Scientist: The target is an aldehyde-activating protein from Sphingomonas, possibly just one domain of it: MTVSGGCRCGACRYEVALDAVTAVYCCHCTDCQRWTGSAFSEQAVVPAGAITAAGPVIDYTLATPSGRQSHQYACGTCHARLWNVSSLRPDLAIIRAGTLDENRSLEPRAHIWVRSKQPWIVLDEDVPQWPEGPDLEGFFAALSR

The starting minibinder is: GVSREELIRRLREAQARLFPEAAEELIRRLENPPDDPRARWRAYMAALFLFYGIEEGEDPEALRRLLRAFVEQ

Structure prediction before any mutation:
């Protein structure tokens, strides 16, 4: 079974291979707020090699101060951002969960960078949260429930 | 990106250094992927988290905890 998604205008479609199942989390850092133009980014981490795509997907690449690159994959027609990959971790892709076809039943398994969460947001106390970046074991456990 | 075969190779290189029994279980699931998509996702993502944890110099005990979480389901 594959998970599928696409941009707002329909020109770009992607699938994530059977070896990946989307578990979503929210990042509340200020960069994610700016990247999404929203209070947080709902996203899923998947193997980058598991993504196949069709249509005019563009790589909007930004250099970071450390000399690394952030590859933002977006629709070249409507500019919806679909997923991103850091050159630090080129085998992990971060999918924008709102671009998934079956996104209405997704519930966050974790909240990270809650130290910069917008104050009106009330989080479920039963969902793990981290003030900044998560520890490996806790994050894996949260996403794999 | 890193292939499943390359992840297996990297885990075996780390195995004697870190946690041979727990890493062996993860390796077995990568070599013989389960039919259940969620179980496959868990194994592949555990391998990637471990791989980047090793590459980024993560505390070995944190890596062992990740593997225990994977095995204990």
């Amino acid at each position: 079974m594959t998970v599928s998604g696409g941009c707002r205008c329909g020109a770009c479609r992607y699938e994530v291979a059977l070896d990946a199942v989307t578990a979503v989390y929210c990042c509340h850092c200020t960069d994610c707020q700016r990247w999404t133009g929203s209070a947080f980014s709902e996203q899923a981490v998947v193997p980058a090699g598991a993504i196949t795509a069709a249509g005019p997907v563009i790589d909007y690449t930004l250099a970071t101060p450390s000399g690394r690159q952030s590859h933002q994959y977006a629709c070249g027609t409507c500019h919806a951002r679909l997923w991103n990959v850091s050159s630090l971790r080129p085998d992990l892709a971060i999918i924008r969960a709102g671009t998934l076809d079956e996104n209405r039943s997704l519930e966050p398994r974790a909240h990270i960078w809650v130290r910069s969460k917008q104050p009106w947001i009330v989080l479920d106390e039963d969902v793990p949260q981290w003030p900044e970046g998560p520890d490996l074991e806790g994050f894996f456990a949260a996403l794999s429930r | 990106g890193v292939s499943r075969e390359e992840l297996i190779r990297r885990l075996r290189e780390a195995q004697a250094r870190l946690f041979p029994e727990a890493a062996e279980e993860l390796i077995r699931r990568l070599e013989n992927p389960p039919d259940d998509p969620r179980a496959r996702w868990r194994a592949y993502m555990a391998a990637l988290f471990l791989f980047y944890g090793i590459e980024e110099g993560e505390d070995p005990e944190a890596l062992r905890r990740l593997l225990r979480a994977f095995v204990e389901q």

Where do they meet?

Colleague: Binder helices 3 and 4 lie against the target's helix at L136 to S144, its strand at V45 to P47, and residues R89 to L92. Every structure and binding effect here is computed, not measured.

Scientist: What about Y52W/L63V? Binder Y52 touches target R89 to L92 and hydrogen-bonds to D91, while L63 grazes target L136.

Colleague: Predicted affinity falls. W52 reaches target F139 but loses the D91 hydrogen bonds, and V63 still grazes L136. Those bonds may matter, though neither edit is tested alone.

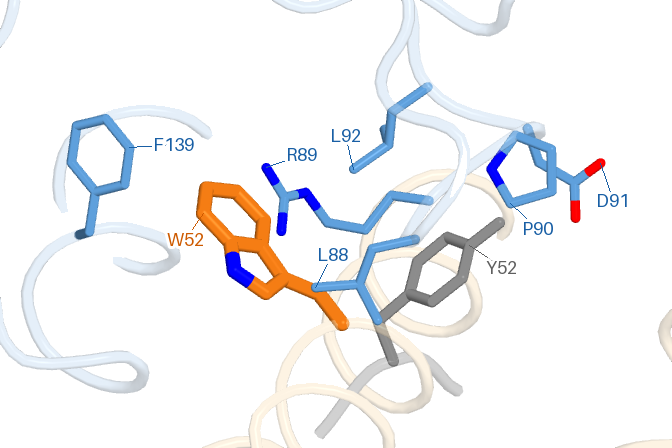
Y52W near target R89 to L92 and F139, with the old side chain gray, the new one orange and target residues blue. Throughout, dashed lines are the polar contacts of just the one model drawn; some don't hold up in repeat predictions, and the text doesn't count them.

Scientist: And Y52K/E56D, replacing that tyrosine and binder E56, which forms a salt bridge with target R89?

Colleague: Predicted affinity holds about steady. D56 keeps the bridge, while K52 sits by the like-charged R89 and loses D91, so those hydrogen bonds seem dispensable. Binder R10 now pairs with D91, but it also does so in the previous variant. The starting design remains the running best.

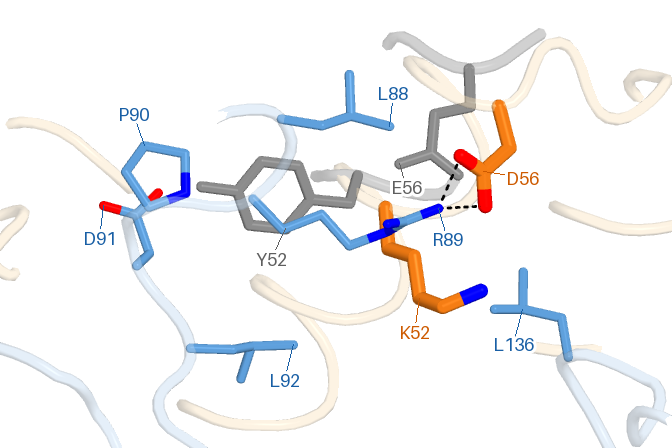
Y52K/E56D beside target L88 to L92.

Scientist: How does V2F/F70Y fare? Binder V2 touches target D91, and F70 rests on target F140.

Colleague: There is little change in predicted affinity, and neither edit is kept. Both residues retain their partners, although the backbone hydrogen bond from position 2 disappears.

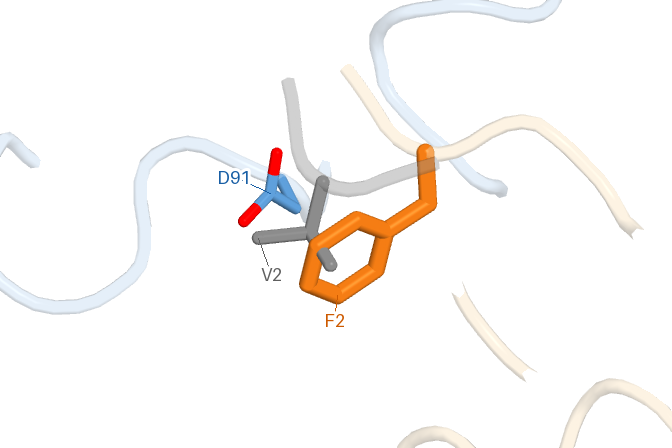
V2F beside target D91.

Scientist: In L48D/L66M, binder L48 starts against target P47 and L92, and L66 against L136 and F140. What happens?

Colleague: Predicted affinity falls sharply, and the binder cannot be placed reliably. Burying aspartate's charge against nonpolar residues is a likely cost, but M66 could contribute.

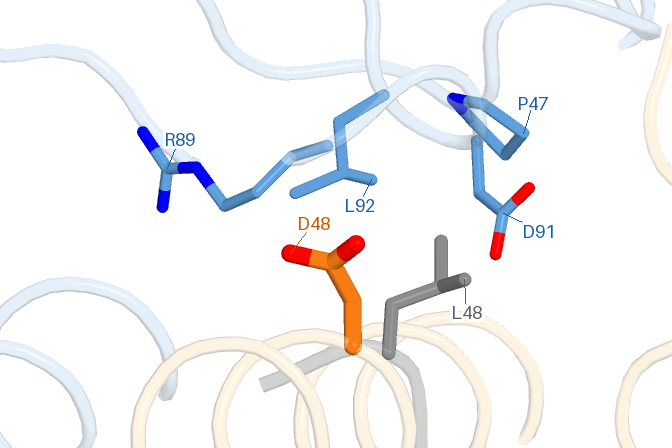
L48D near target P47, R89, D91 and L92.

Scientist: What of A46V/E58F? Binder A46 meets target F140, and E58, in a loop, brushes target L136.

Colleague: A large fall in predicted affinity follows, with no dependable arrangement of the pair. Valine might crowd F140, though the two edits cannot be separated.

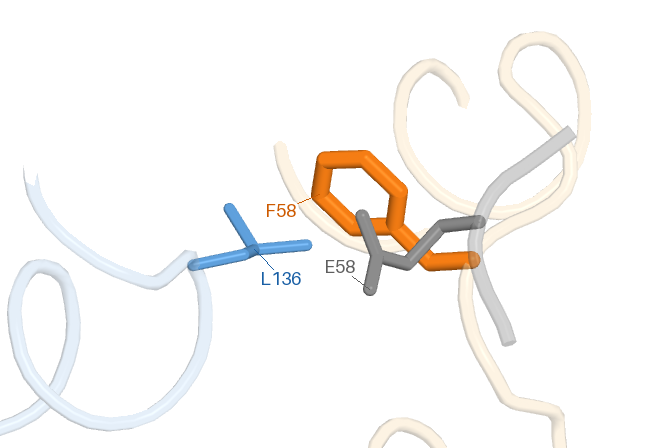
E58F near target L136.

Scientist: Y44F/A46I changes that alanine along with binder Y44, which leans on target P47. What follows?

Colleague: Predicted affinity falls, and the binding geometry is uncertain. Both variants with a branched residue at 46 lose ground, which hints at limited room, but each carries another edit.

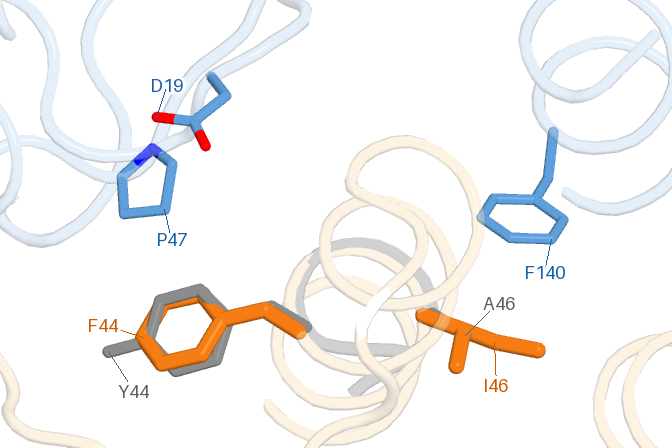
Y44F/A46I with target D19, P47 and F140.

Scientist: And Y44R/A69I? Besides Y44 on target P47, it changes binder A69, which only skims target E137.

Colleague: Predicted affinity rises, making this the running best. R44 touches P47 only lightly, and binder R40 loses its salt bridge to target D19. However, I69 nestles against target E137, F140 and A141, and that added coverage plausibly helps.

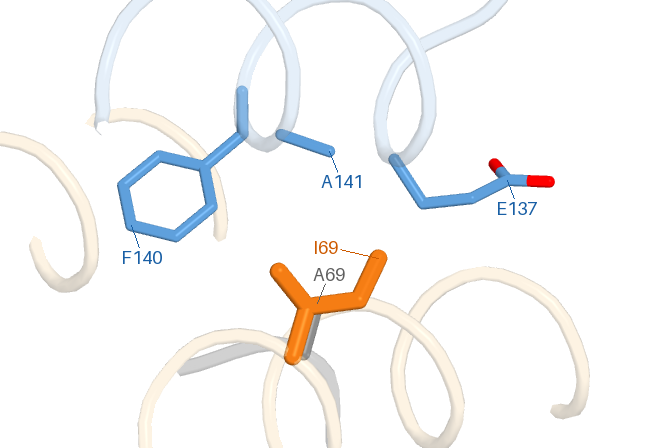
A69I beside target E137, F140 and A141.

Scientist: On that background, what does L66F do? Binder L66 now contacts target L136, E137 and F140.

Colleague: It makes predicted affinity fall. F66 keeps all three partners, but binder E58 and R65 lose contacts and R42 loses a hydrogen bond to target S144. The larger ring may disturb the surrounding fit.

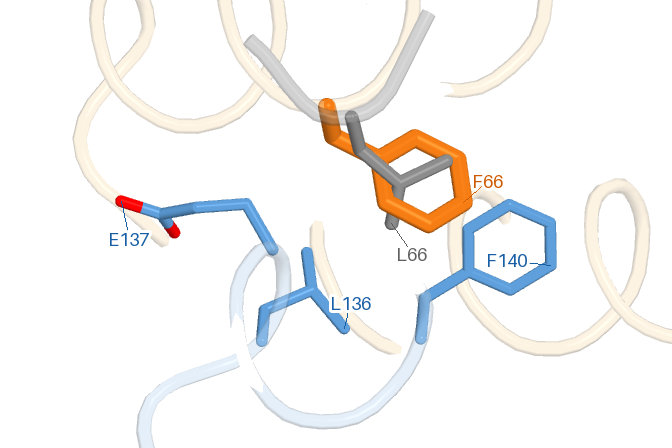
L66F against target L136, E137 and F140.

Scientist: What about F19D, at a binder loop residue with no consistent contact with the target?

Colleague: Predicted affinity rises, so D19 joins R44 and I69 in the running best. It makes no lasting contact either, and binder E58 loses its hold on target L136. The contacts do not explain the gain.

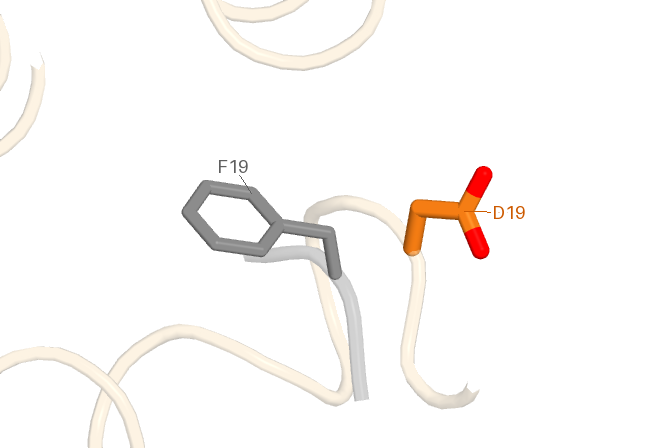
F19D, with the old binder laid onto the new pose and no target residue close enough to draw.

Scientist: How about L66D, at the leucine touching target L136, E137 and F140?

Colleague: Predicted affinity falls steeply, with no trustworthy placement for the binder. Aspartate would put a charge against two hydrophobic residues and beside the negative E137, both probably unfavorable.

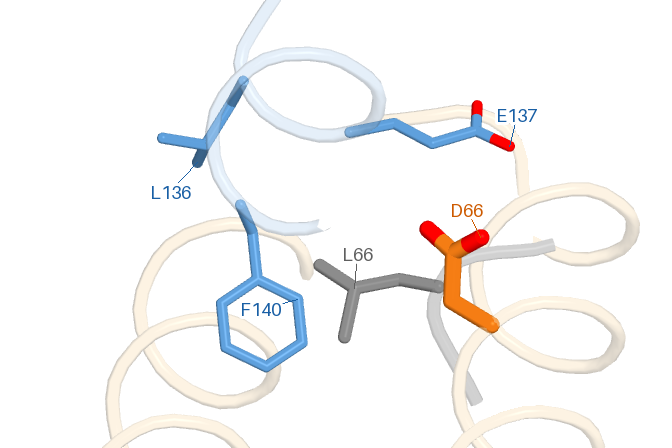
L66D near target L136, E137 and F140.

Scientist: I69A restores the original alanine where binder I69 meets target E137, F140 and A141. With what effect?

Colleague: Predicted affinity falls. Alanine only brushes E137 and F140 and misses A141. This isolates position 69 and supports a contribution from isoleucine, likely through its larger nonpolar surface. R44's own contribution remains unknown.

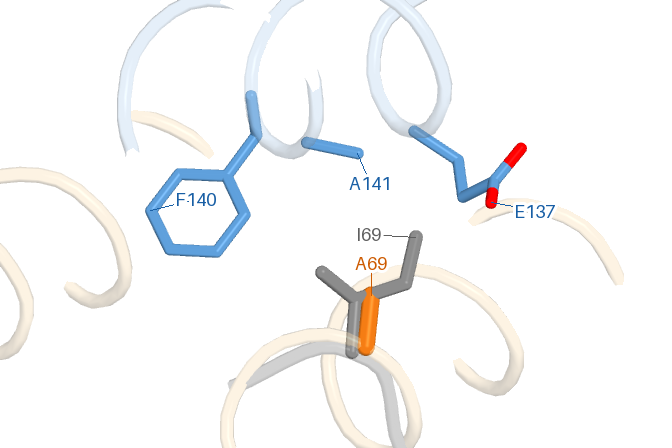
I69A beside target E137, F140 and A141.

Scientist: And M45W? Binder M45 lies across target V45, V46, P47 and L92.

Colleague: The fall in predicted affinity is large. W45 keeps V45 and L92 and reaches target A23, but loses V46 and P47, and binder L48 also leaves P47. A bulky, rigid ring apparently cannot follow this strand as flexible methionine does.

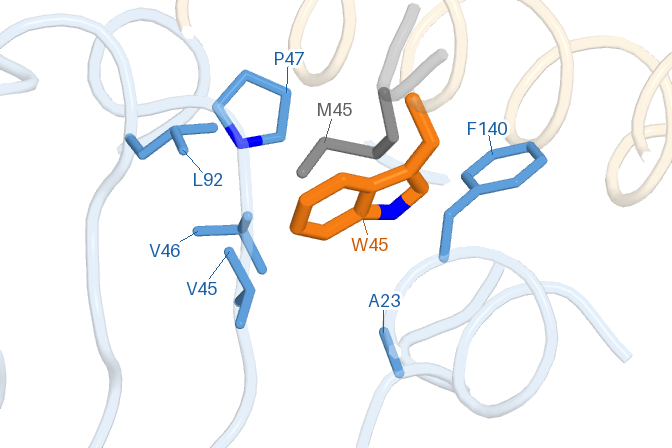
M45W among target A23, V45 to P47, L92 and F140.

Scientist: W41H/M45K replaces that methionine and binder W41, which touches target L18, A23, L143 and S144. What results?

Colleague: Predicted affinity falls a long way, and the binder shifts. H41 contacts only target A20, K45 just grazes L143, and the hydrogen bonds to S144's backbone vanish. Losing two hydrophobic anchors probably outweighs the new contacts elsewhere, though their shares are unclear.

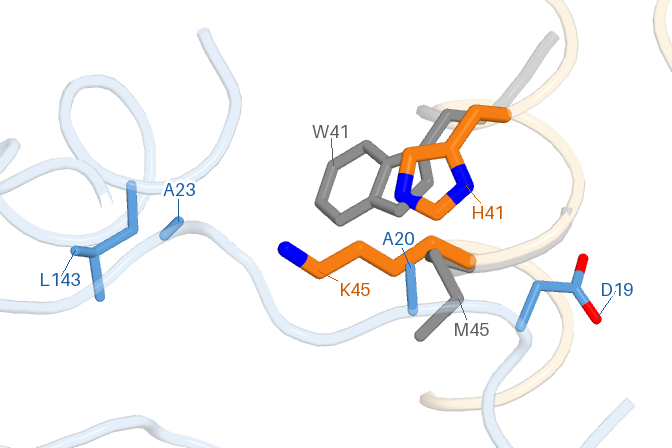
W41H/M45K near target D19, A20, A23 and L143, with the old binder laid onto the new pose.

Scientist: What does A62L do, given that binder A62 has only a glancing contact with target E137?

Colleague: Predicted affinity falls heavily. L62 makes no persistent target contact, and binder W41 gains a hydrogen bond to target V45's backbone. Neither change accounts for the loss.

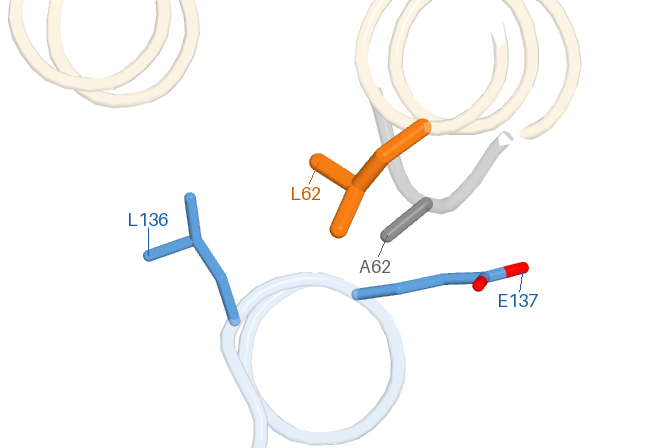
A62L near target L136 and E137.

Scientist: And L66K, replacing the leucine against target L136, E137 and F140?

Colleague: Here predicted affinity falls sharply, and the complex has no reliable geometry. Lysine could in principle pair with E137, but with aspartate also faring badly, the position seems to resist either charge.

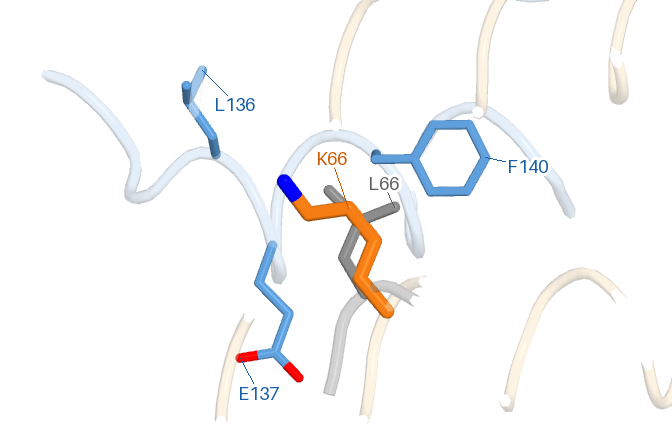
L66K near target L136, E137 and F140.

Scientist: What about L66H, at the same leucine with the same three partners?

Colleague: Predicted affinity falls, though less than with either charge. H66 keeps target E137 and F140 but loses L136, as does binder F49. Taken together, the edits here suggest that both leucine's shape and its nonpolar character matter.

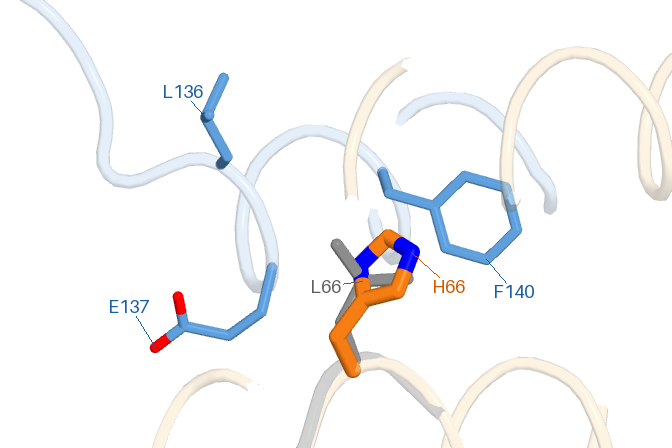
L66H beside target L136, E137 and F140.

Scientist: Which design comes out best overall?

Colleague: The one carrying F19D/Y44R/A69I, with a confidently modelled interface and predicted affinity far above the start: GVSREELIRRLREAQARLDPEAAEELIRRLENPPDDPRARWRARMAALFLFYGIEEGEDPEALRRLLRIFVEQ

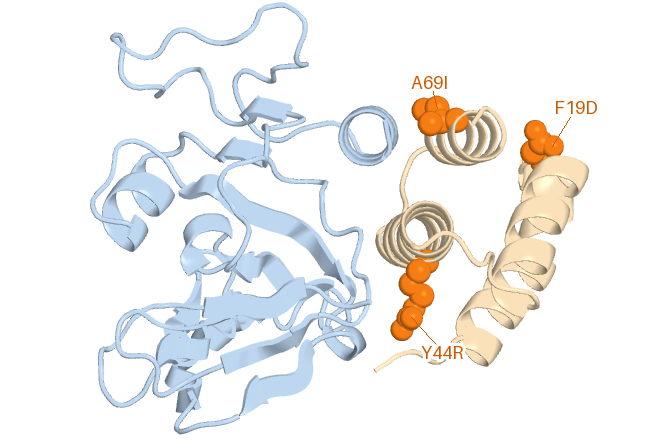
The final complex, with the target pale blue, the binder pale orange and side chains that differ from the start as orange spheres.

Scientist: So what does this target want from a binder?

Colleague: The predictions favor a well-fitted hydrophobic face. Binder L66 and I69 cover the target helix around F140, alongside aromatic F49 and F70. Flexible M45 and nonpolar L48 cover the patch around target P47 and L92, and W41 spans target L18, A23, L143 and S144.

At the edges, binder R38 and R42 hydrogen-bond to the target backbone around S144, while E56 and R65 pair with target R89 and E137. Binder Y52 appears replaceable in some combinations, and aspartate is favored over phenylalanine at binder position 19 for reasons the contacts leave open.

The predictions argue against charge or rings at binder position 66, tryptophan at 45 and leucine at 62. Less certainly, because those edits come in pairs, they also disfavor charge at 45 or 48, histidine at 41 and branched side chains at 46.